The target is a YolD-like family protein from Virgibacillus.

Target sequence: MQDRGTIKWTASTMMMPEQTAMLKKYFAETEHKEKPILDEQQLADINMKLQCALHNDLTVKVKHFKNHDYYHVKGKLKMINSKRCTLQLNDADHTEIAFENLLDVTVL

Starting nanobody binder, numbered sequentially along its chain: QVQLVESGGGLVQAGDSLRLSCAASGRTSSIIIMGWFRQAPGKERERVASILTISGSTDYADSVKGRFTISRDNAKRTLYLQMNTLKPEDTAVYYCAALLINGKDYWGQGTQVTVSS

Backbone model:
């Protein structure tokens, strides 16, 4: 049952040990990188570079978001899977990257 | 922002052909996949055909292979669906869709195709 009559005051800012532990956990989690929001020019540039690399069989360096961090992979484009919405590279691990996790493409 | 407007739907007889058009406007350089979807009454929306903008590679649902052809005119920023040998089962609202590389999609309002026996 909700207490309608309770008025909360601003209390002292002294932190208790359990509050300190929560803040330490929060700061560790914020060491995780956020997935950046790409603007429309950046997306168009990625499209153009992928098109160029695919048609000319060029090697690319792809920056992508994975596990709260940024990774790079190099290779030729192996395929673009329109059903899975993924990019697959012809690198040693046959890396597959979802379009939504692409951050940058550089033609080498 | 991308806007998509379909046209070319109508009432036809089984065995006839129709060509649907989808005019794309706005910032279309970010589109990586365009496609046609359809939804018949009481059914889930299904993909009919798609085309990758960067390669021209196409994909079709099994139910339309050999009868439907998707194509693009980049200069006019227009997507087409040529539908041949139409069957009553093809009756649906047809939607044009575009997918950007960041996973955002855009849809048209749809155009009705009705195929009578």
């Amino acid at each position: 049952m909700q207490d309608r009559g309770t008025i909360k005051w601003t209390a002292s800012t002294m932190m208790m040990p359990e509050q300190t532990a929560m803040l330490k956990k929060y700061f560790a989690e914020t060491e995780h990188k956020e997935k950046p929001i790409l603007d429309e020019q950046q997306l168009a540039d990625i499209n153009m570079k992928l098109q160029c690399a695919l048609h000319n069989d060029l090697t690319v360096k792809v920056k992508h978001f994975k596990n709260h961090d940024y990774y790079h992979v190099k290779g030729k484009l192996k395929m673009i899977n329109s059903k899975r919405c993924t990019l697959q590279l012809n690198d040693a691990d046959h890396t597959e990257i979802a379009f939504e996790n692409l951050l940058d493409v550089t033609v080498l | 922002q991308v806007q998509l407007v379909e046209s070319g739907g109508g009432l036809v007889q089984a065995g006839d052909s129709l060509r649907l058009s989808c005019a794309a406007s706005g910032r279309t350089s970010s589109i990586i996949i365009m496609g046609w979807f359809r939804q018949a009454p009481g059914k889930e929306r299904e993909r009919v055909a798609s085309i990758l903008t960067i390669s021209g590679s196409t994909d079709y649902a099994d139910s339309v292979k050999g009868r439907f052809t998707i194509s693009r005119d980049n200069a006019k920023r227009t997507l087409y669906l040529q539908m041949n040998t139409l069957k009553p089962e093809d009756t649906a609202v047809y939607y044009c869709a575009a997918l950007l590389i960041n996973g955002k999609d855009y849809w048209g309002q749809g155009t009705q195709v009705t195929v009578s026996s």

Nothing here is measured by experiment; structures and binding outcomes alike are computational predictions.

## Step 1: I33→Q

Q: The binder's I33, in CDR1, rests against target S82 and F99. Is the I33→Q variant a weaker or stronger partner for the target?

A: Much weaker, the prediction suggests. No reliable bound arrangement emerges, so there are no new contacts to inspect. A polar amide may be a poor substitute for a branched hydrocarbon beside the target's aromatic ring. The starting design remains the running best.

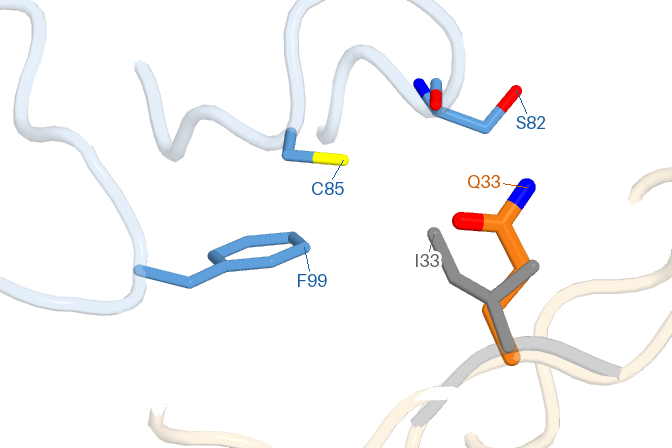
I33→Q laid onto the earlier pose, with the old side chain in gray, the new one in orange, and target S82, C85 and F99 in blue. Only one of the repeated predictions is pictured each time, with dashes for its possible hydrogen bonds; the text counts only contacts that most of the models share.

## Step 2: S55→Y

Q: In the binder's CDR2, S55 only grazes target L54. Does S55→Y impair binding?

A: No, it improves predicted binding, and the variant becomes the running best. The tyrosine lies against target Q51, C52 and H55, and the binder shifts. Binder I32 and T53 gain hydrogen bonds to target Q51, while binder R47 moves away from the like charge of target K83. Binder Q1 and I33 lose contact with target E40 and F99, respectively. The ring probably helps by covering helix surface that serine cannot reach.

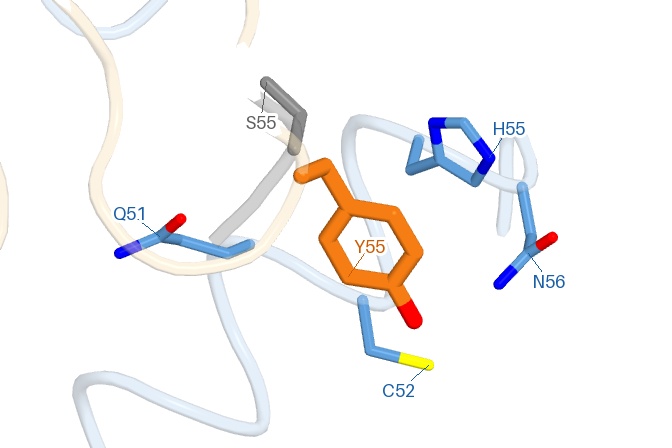
S55→Y near target Q51, C52 and H55, with the old binder laid onto the new pose.

## Step 3: I31→N and N102→R

Q: Binder I31, in CDR1, makes a backbone hydrogen bond to target N47, and N102, in CDR3, leans on target L43. What verdict describes the binding consequence of I31→N with N102→R?

A: Decline, and a large one in the prediction. The variant cannot be placed on the target with confidence, which leaves the cause and each edit's share unknown. Neither is kept.

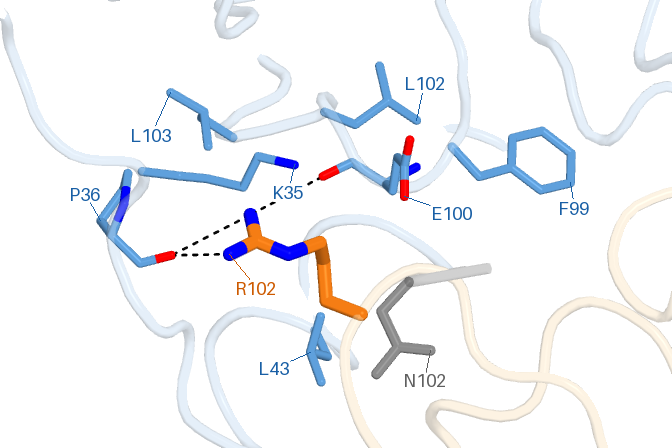
N102→R with target residues including K35, L43, F99 and E100.

## Step 4: I32→L and L99→Q

Q: Binder I32, in CDR1, touches target Q51, I80 and F99, with a backbone hydrogen bond to that glutamine. Binder L99, in CDR3, sits against target S82, C85 and F99. Would I32→L with L99→Q strengthen the binder's grip?

A: No, the predicted grip weakens greatly, and the pair is dropped. No dependable complex is found. A polar glutamine may suit the largely nonpolar patch poorly, but this step cannot separate the two edits.

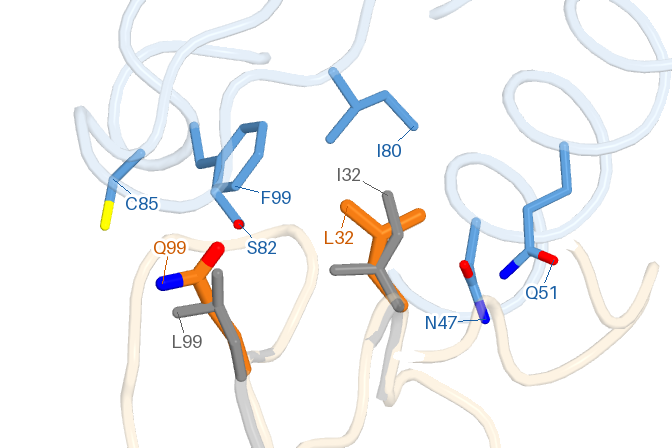
I32→L and L99→Q beside target Q51, I80, S82, C85 and F99.

## Step 5: I54→S and Y55→G

Q: In CDR2, binder I54 contacts target M48 and Q51, and binder Y55 covers target Q51, C52 and H55. Is the variant with I54→S and Y55→G a weaker or stronger partner?

A: Far weaker, as modelled. The serine hydrogen-bonds to target Q51 but gives up the packing, and the glycine finds no steady contact. Binder I32 also loses hold of target Q51. Stripping both large side chains from the helix likely costs more than new polar contacts repay. The running best stands.

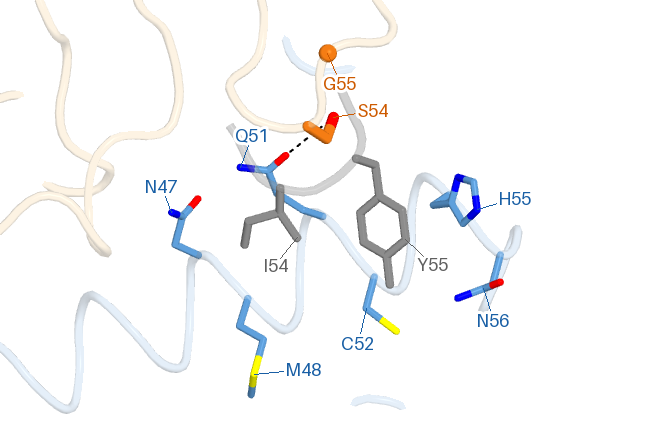
I54→S and Y55→G alongside target M48, Q51, C52 and H55.

## Step 6: I33→F and L52→F

Q: Binder I33 now rests on target S82, while L52, in CDR2, only brushes target Q51 and L54. Does I33→F with L52→F impair binding?

A: Yes, predicted binding is severely impaired, and neither edit is carried forward. The variant has no trustworthy bound pose. Light contact need not mean spare room, and one or both rings may crowd the interface or the binder's own loops.

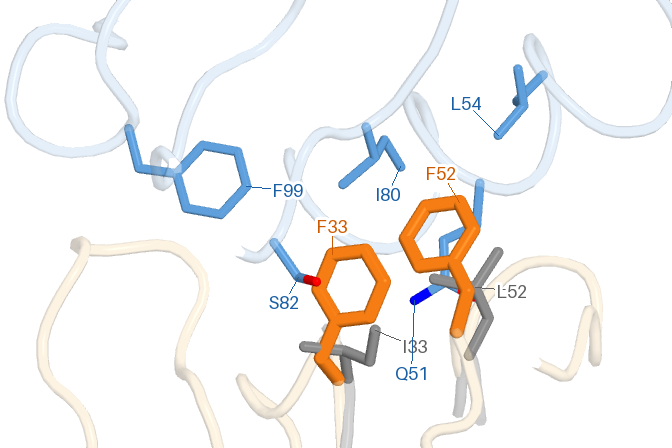
I33→F and L52→F laid onto the earlier pose, near target Q51, L54, I80, S82 and F99.

## Step 7: T53→Y

Q: Binder T53, in CDR2, hydrogen-bonds to target Q51. What does T53→Y mean for binding?

A: Decline, by prediction, so threonine stays. The tyrosine only skims target Q51. Contacts rearrange elsewhere, with some gains, but binder R27 and S30 lose their packing against target E40 and L43. Tyrosine's hydroxyl probably sits too far from the backbone to replace threonine's.

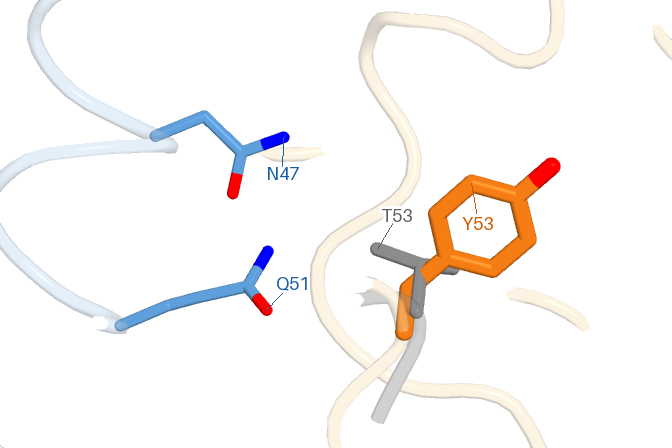
T53→Y next to target N47 and Q51.

## Step 8: I32→L and S57→G

Q: Binder I32 lies against target Q51, I80 and F99, whereas S57, in CDR2, has no steady target contact. Would I32→L with S57→G strengthen the grip?

A: Yes, it strengthens computed binding, and both edits join the running best. Leucine keeps isoleucine's partners and backbone hydrogen bond, glycine stays off the target, and a little packing is lost elsewhere. The contacts do not explain the gain. Leucine's shape or glycine's backbone freedom could contribute, but neither is tested alone.

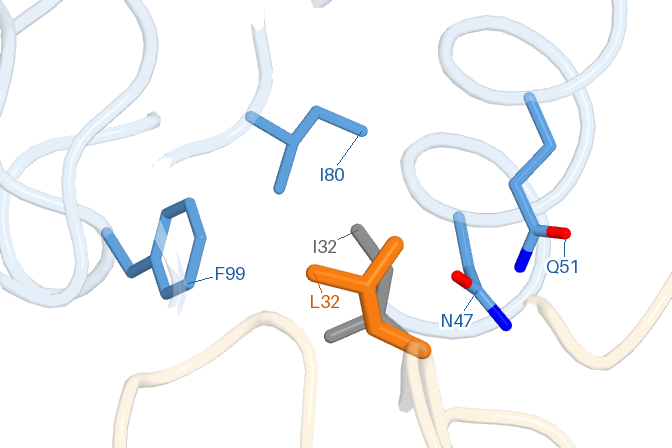
I32→L among target N47, Q51, I80 and F99.

## Step 9: L99→F and N102→G

Q: In CDR3, binder L99 contacts target S82, C85 and F99, and binder N102 contacts target L43. Do L99→F and N102→G make a weaker or stronger partner?

A: Weaker, it appears from the prediction, and both are set aside. The new ring keeps only target C85, while the glycine forms a backbone-to-backbone hydrogen bond with target F99. Binder I101 loses target L50 and L102, suggesting that the altered loop sits less snugly on the nonpolar surface.

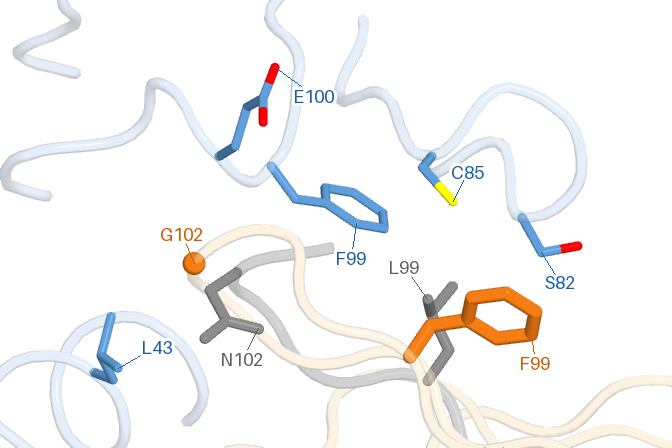
L99→F and N102→G with target L43, S82, C85 and F99.

## Step 10: Y55→V

Q: Binder Y55 spans target Q51, C52 and H55. Does Y55→V impair binding?

A: Yes, binding is predicted to suffer, so tyrosine is retained. Valine still touches target Q51 and H55 and adds a backbone hydrogen bond to the former, but it misses target C52. A small branched side chain probably covers this stretch of helix less well than a broad ring.

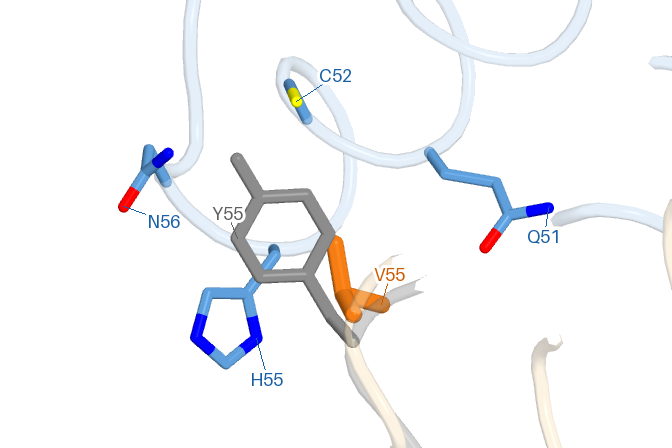
Y55→V beside target Q51, C52, H55 and N56.

## Step 11: I33→A and L52→V

Q: Binder I33 now only grazes target I80 and S82, and binder L52 is similarly light on target Q51, L54 and I80. Which verdict sums up the effect of I33→A with L52→V on binding?

A: Decline, and a steep one as computed. No convincing bound arrangement is found, and the running best is unchanged. One or both original side chains may support the shape of the binding loops, a role that target contacts would not reveal.

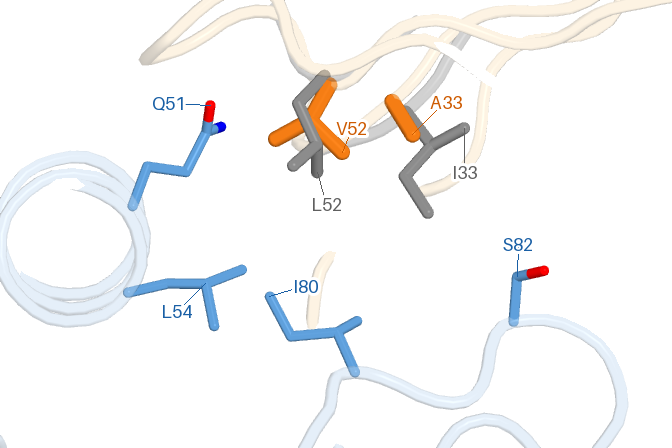
I33→A and L52→V laid onto the earlier pose, with target Q51, L54, I80 and S82.

## Step 12: L52→I and N102→H

Q: Binder L52 brushes target Q51, L54 and I80, and binder N102 rests on target L43. Would L52→I with N102→H tighten the binder's hold?

A: No, the modelled hold is far weaker, and the pair is discarded. Isoleucine meets target I80, while histidine reaches target K35 and L38 and hydrogen-bonds to the backbone of target P36 and F99. The binder shifts, however, and its L32 and T53 lose backbone hydrogen bonds to target Q51. The new contacts seem to come at the expense of that anchor.

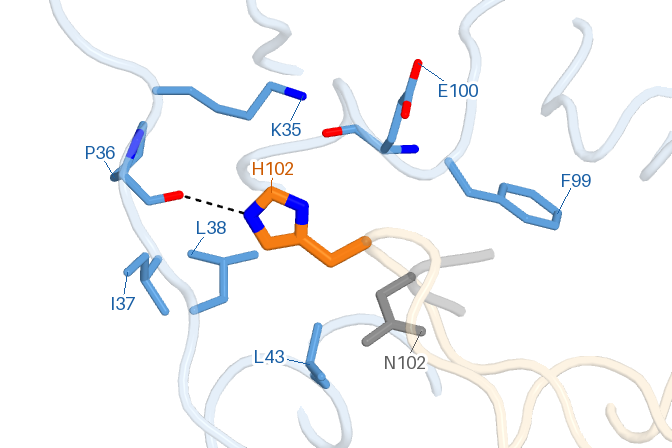
N102→H near target K35, P36, L38, L43 and F99.

## Step 13: L32→F

Q: Binder L32 nestles among target Q51, I80 and F99. Is the L32→F variant a weaker or stronger partner?

A: Much weaker, according to the prediction, so leucine stays. Phenylalanine has the same partners and the same backbone hydrogen bond to target Q51, so the contacts leave the loss unexplained. The space may simply be too tight for a rigid ring.

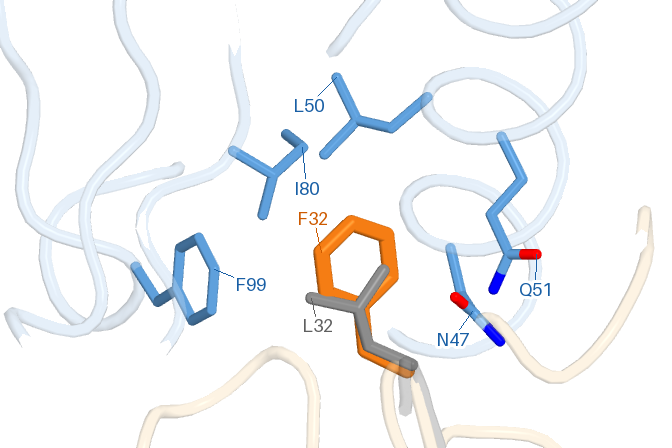
L32→F among target N47, L50, Q51, I80 and F99.

## Step 14: L32→F and L99→S

Q: Binder L32 touches target Q51, I80 and F99, and binder L99 touches target S82, C85 and F99. Does L32→F with L99→S impair binding?

A: Yes, predicted binding is heavily impaired, and neither edit is kept. No reliable pose emerges. L32→F alone already brings a large loss, and a smaller side chain at binder position 99 does not rescue it. The serine's own effect remains unknown.

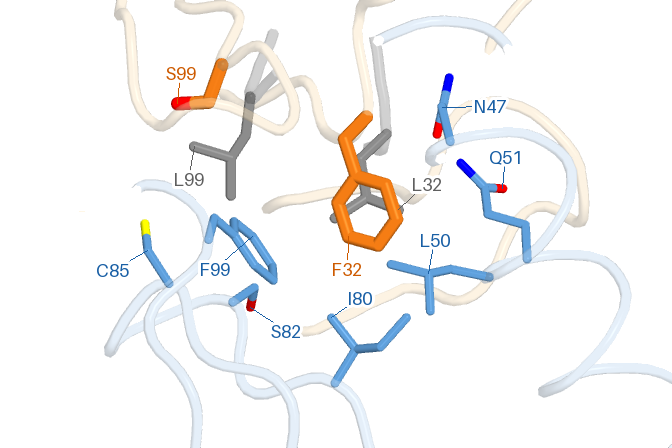
L32→F and L99→S with target Q51, I80, S82, C85 and F99.

## Step 15: R27→K and S29→R

Q: In CDR1, binder R27 lies against target E40 and forms a salt bridge with it, while binder S29 makes a backbone hydrogen bond to target N47. What is the binding consequence of R27→K with S29→R?

A: Improvement, as predicted, making this the running best. The lysine still touches target E40, though without the salt bridge. The new arginine keeps the backbone bond and adds packing against target A44. That extra coverage, or added positive charge near an acidic residue, may help, but the gain belongs to the pair.

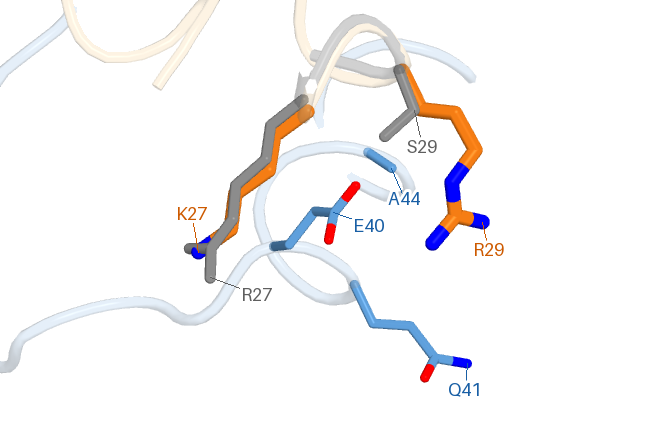
R27→K and S29→R beside target E40, Q41 and A44.

## Step 16: I31→Y and G103→D

Q: Binder I31 bonds through its backbone to target N47, and G103, in CDR3, just skims target C85 and F99. Would I31→Y with G103→D strengthen the grip?

A: No, the grip is expected to weaken sharply, and both edits are dropped. Tyrosine keeps the backbone bond, while aspartate only brushes target K35, F99 and E100. Binder I101 and N102 lose target L50 and L43, respectively. Replacing glycine with an acid near target E100 could disturb CDR3, although the tyrosine may also be responsible.

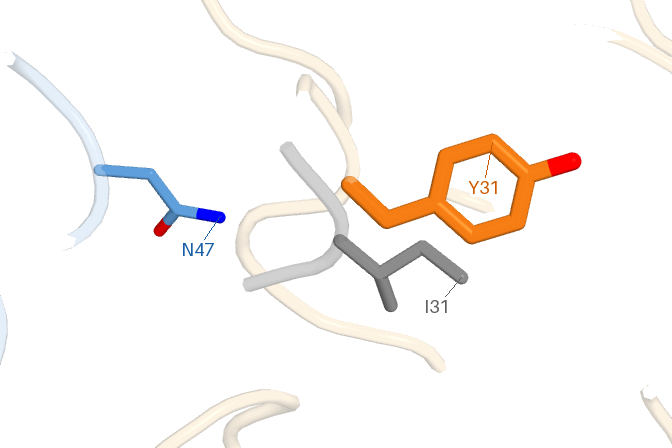
I31→Y next to target N47.

## Step 17: L32→H

Q: Binder L32 sits between target Q51, I80 and F99. Does L32→H give a weaker or stronger partner?

A: A far weaker one, the computation suggests, and the running best holds. The variant cannot be positioned reliably. Histidine, like phenylalanine, brings a flat ring that may not fit, and its polarity could be a further cost beside target I80 and F99.

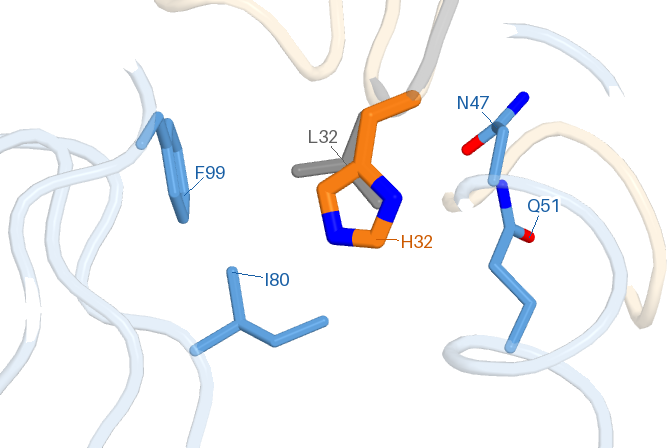
L32→H laid onto the earlier pose, among target N47, Q51, I80 and F99.

## Step 18: Y55→I and I101→L

Q: Binder Y55 covers target Q51, C52 and H55, and I101, in CDR3, contacts target L43, N47, L50 and L102. Does Y55→I with I101→L impair binding?

A: Yes, modelled binding is greatly impaired, so neither is adopted. The new isoleucine reaches target L54 but misses C52, as valine does. The leucine trades target L43 and N47 for I46 and F99. Losing the ring plausibly contributes, given step 10, but the edits are not separated here.

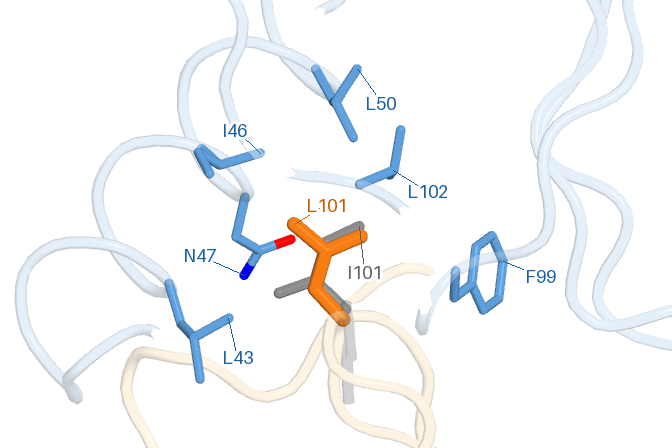
I101→L surrounded by target L43, I46, N47, L50, F99 and L102.

## Step 19: S30→Y and L32→T

Q: In CDR1, binder S30 leans on target L43, and binder L32 on target Q51, I80 and F99. What verdict captures the effect of S30→Y with L32→T on binding?

A: Decline, in the prediction, and the running best is unchanged. Tyrosine touches target E40 and L43. Threonine hydrogen-bonds to target N47 and Q51, but of leucine's packing it keeps only target F99. Lost nonpolar contact may outweigh the added bonds, though the tyrosine's part is unknown.

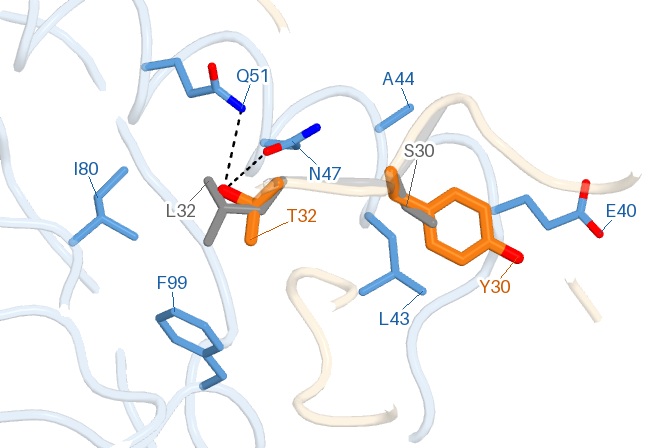
S30→Y and L32→T with target E40, L43, N47, Q51, I80 and F99.

## What the target asks of a binder

The overall best is the design from step 15: QVQLVESGGGLVQAGDSLRLSCAASGKTRSILIMGWFRQAPGKERERVASILTIYGGTDYADSVKGRFTISRDNAKRTLYLQMNTLKPEDTAVYYCAALLINGKDYWGQGTQVTVSS

It carries R27→K, S29→R, I32→L, S55→Y and S57→G. Its interface is modelled with confidence, and it is predicted to bind far better than the start.

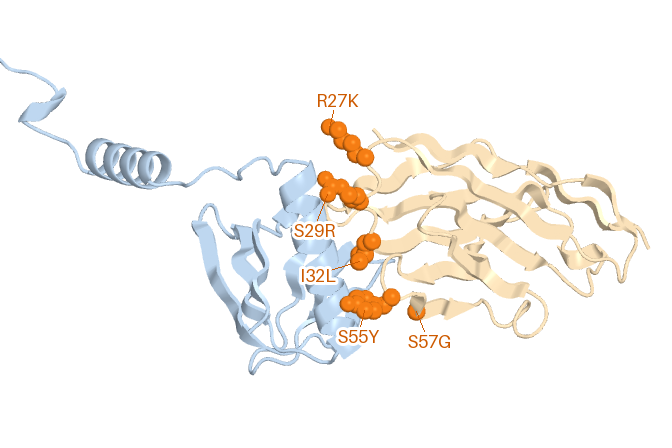
The whole final complex, with the target in pale blue, the binder in pale orange, and side chains that differ from the start as orange spheres.

The predictions favor a binder that combines hydrogen bonds along the target's helix with closely fitted nonpolar packing. Target N47 bonds to the backbone of binder R29 and I31, while target Q51 bonds to binder L32, T53 and I54. A short hydroxyl-bearing side chain suits binder position 53, and a broad aromatic one suits 55, over target Q51, C52 and H55. Tyrosine there is the only gain traced to a single edit. Long, positively charged side chains at binder positions 27 and 29 are favored as a pair near target E40 and A44.

On the nonpolar surface, the predictions favor medium-sized aliphatic side chains: binder L32 against target I80 and F99, binder L99 against target C85 and F99, and binder I101 against target L43, L50 and L102. They also favor retaining binder I33, L52 and N102 despite their modest contacts, although the last two are changed only in paired edits.

The predictions disfavor rings at binder position 32, glutamine at 33, tyrosine at 53 and smaller replacements for the tyrosine at 55. They also argue against picking up new contacts at the cost of the hold on target Q51 or the fit of the nonpolar side chains.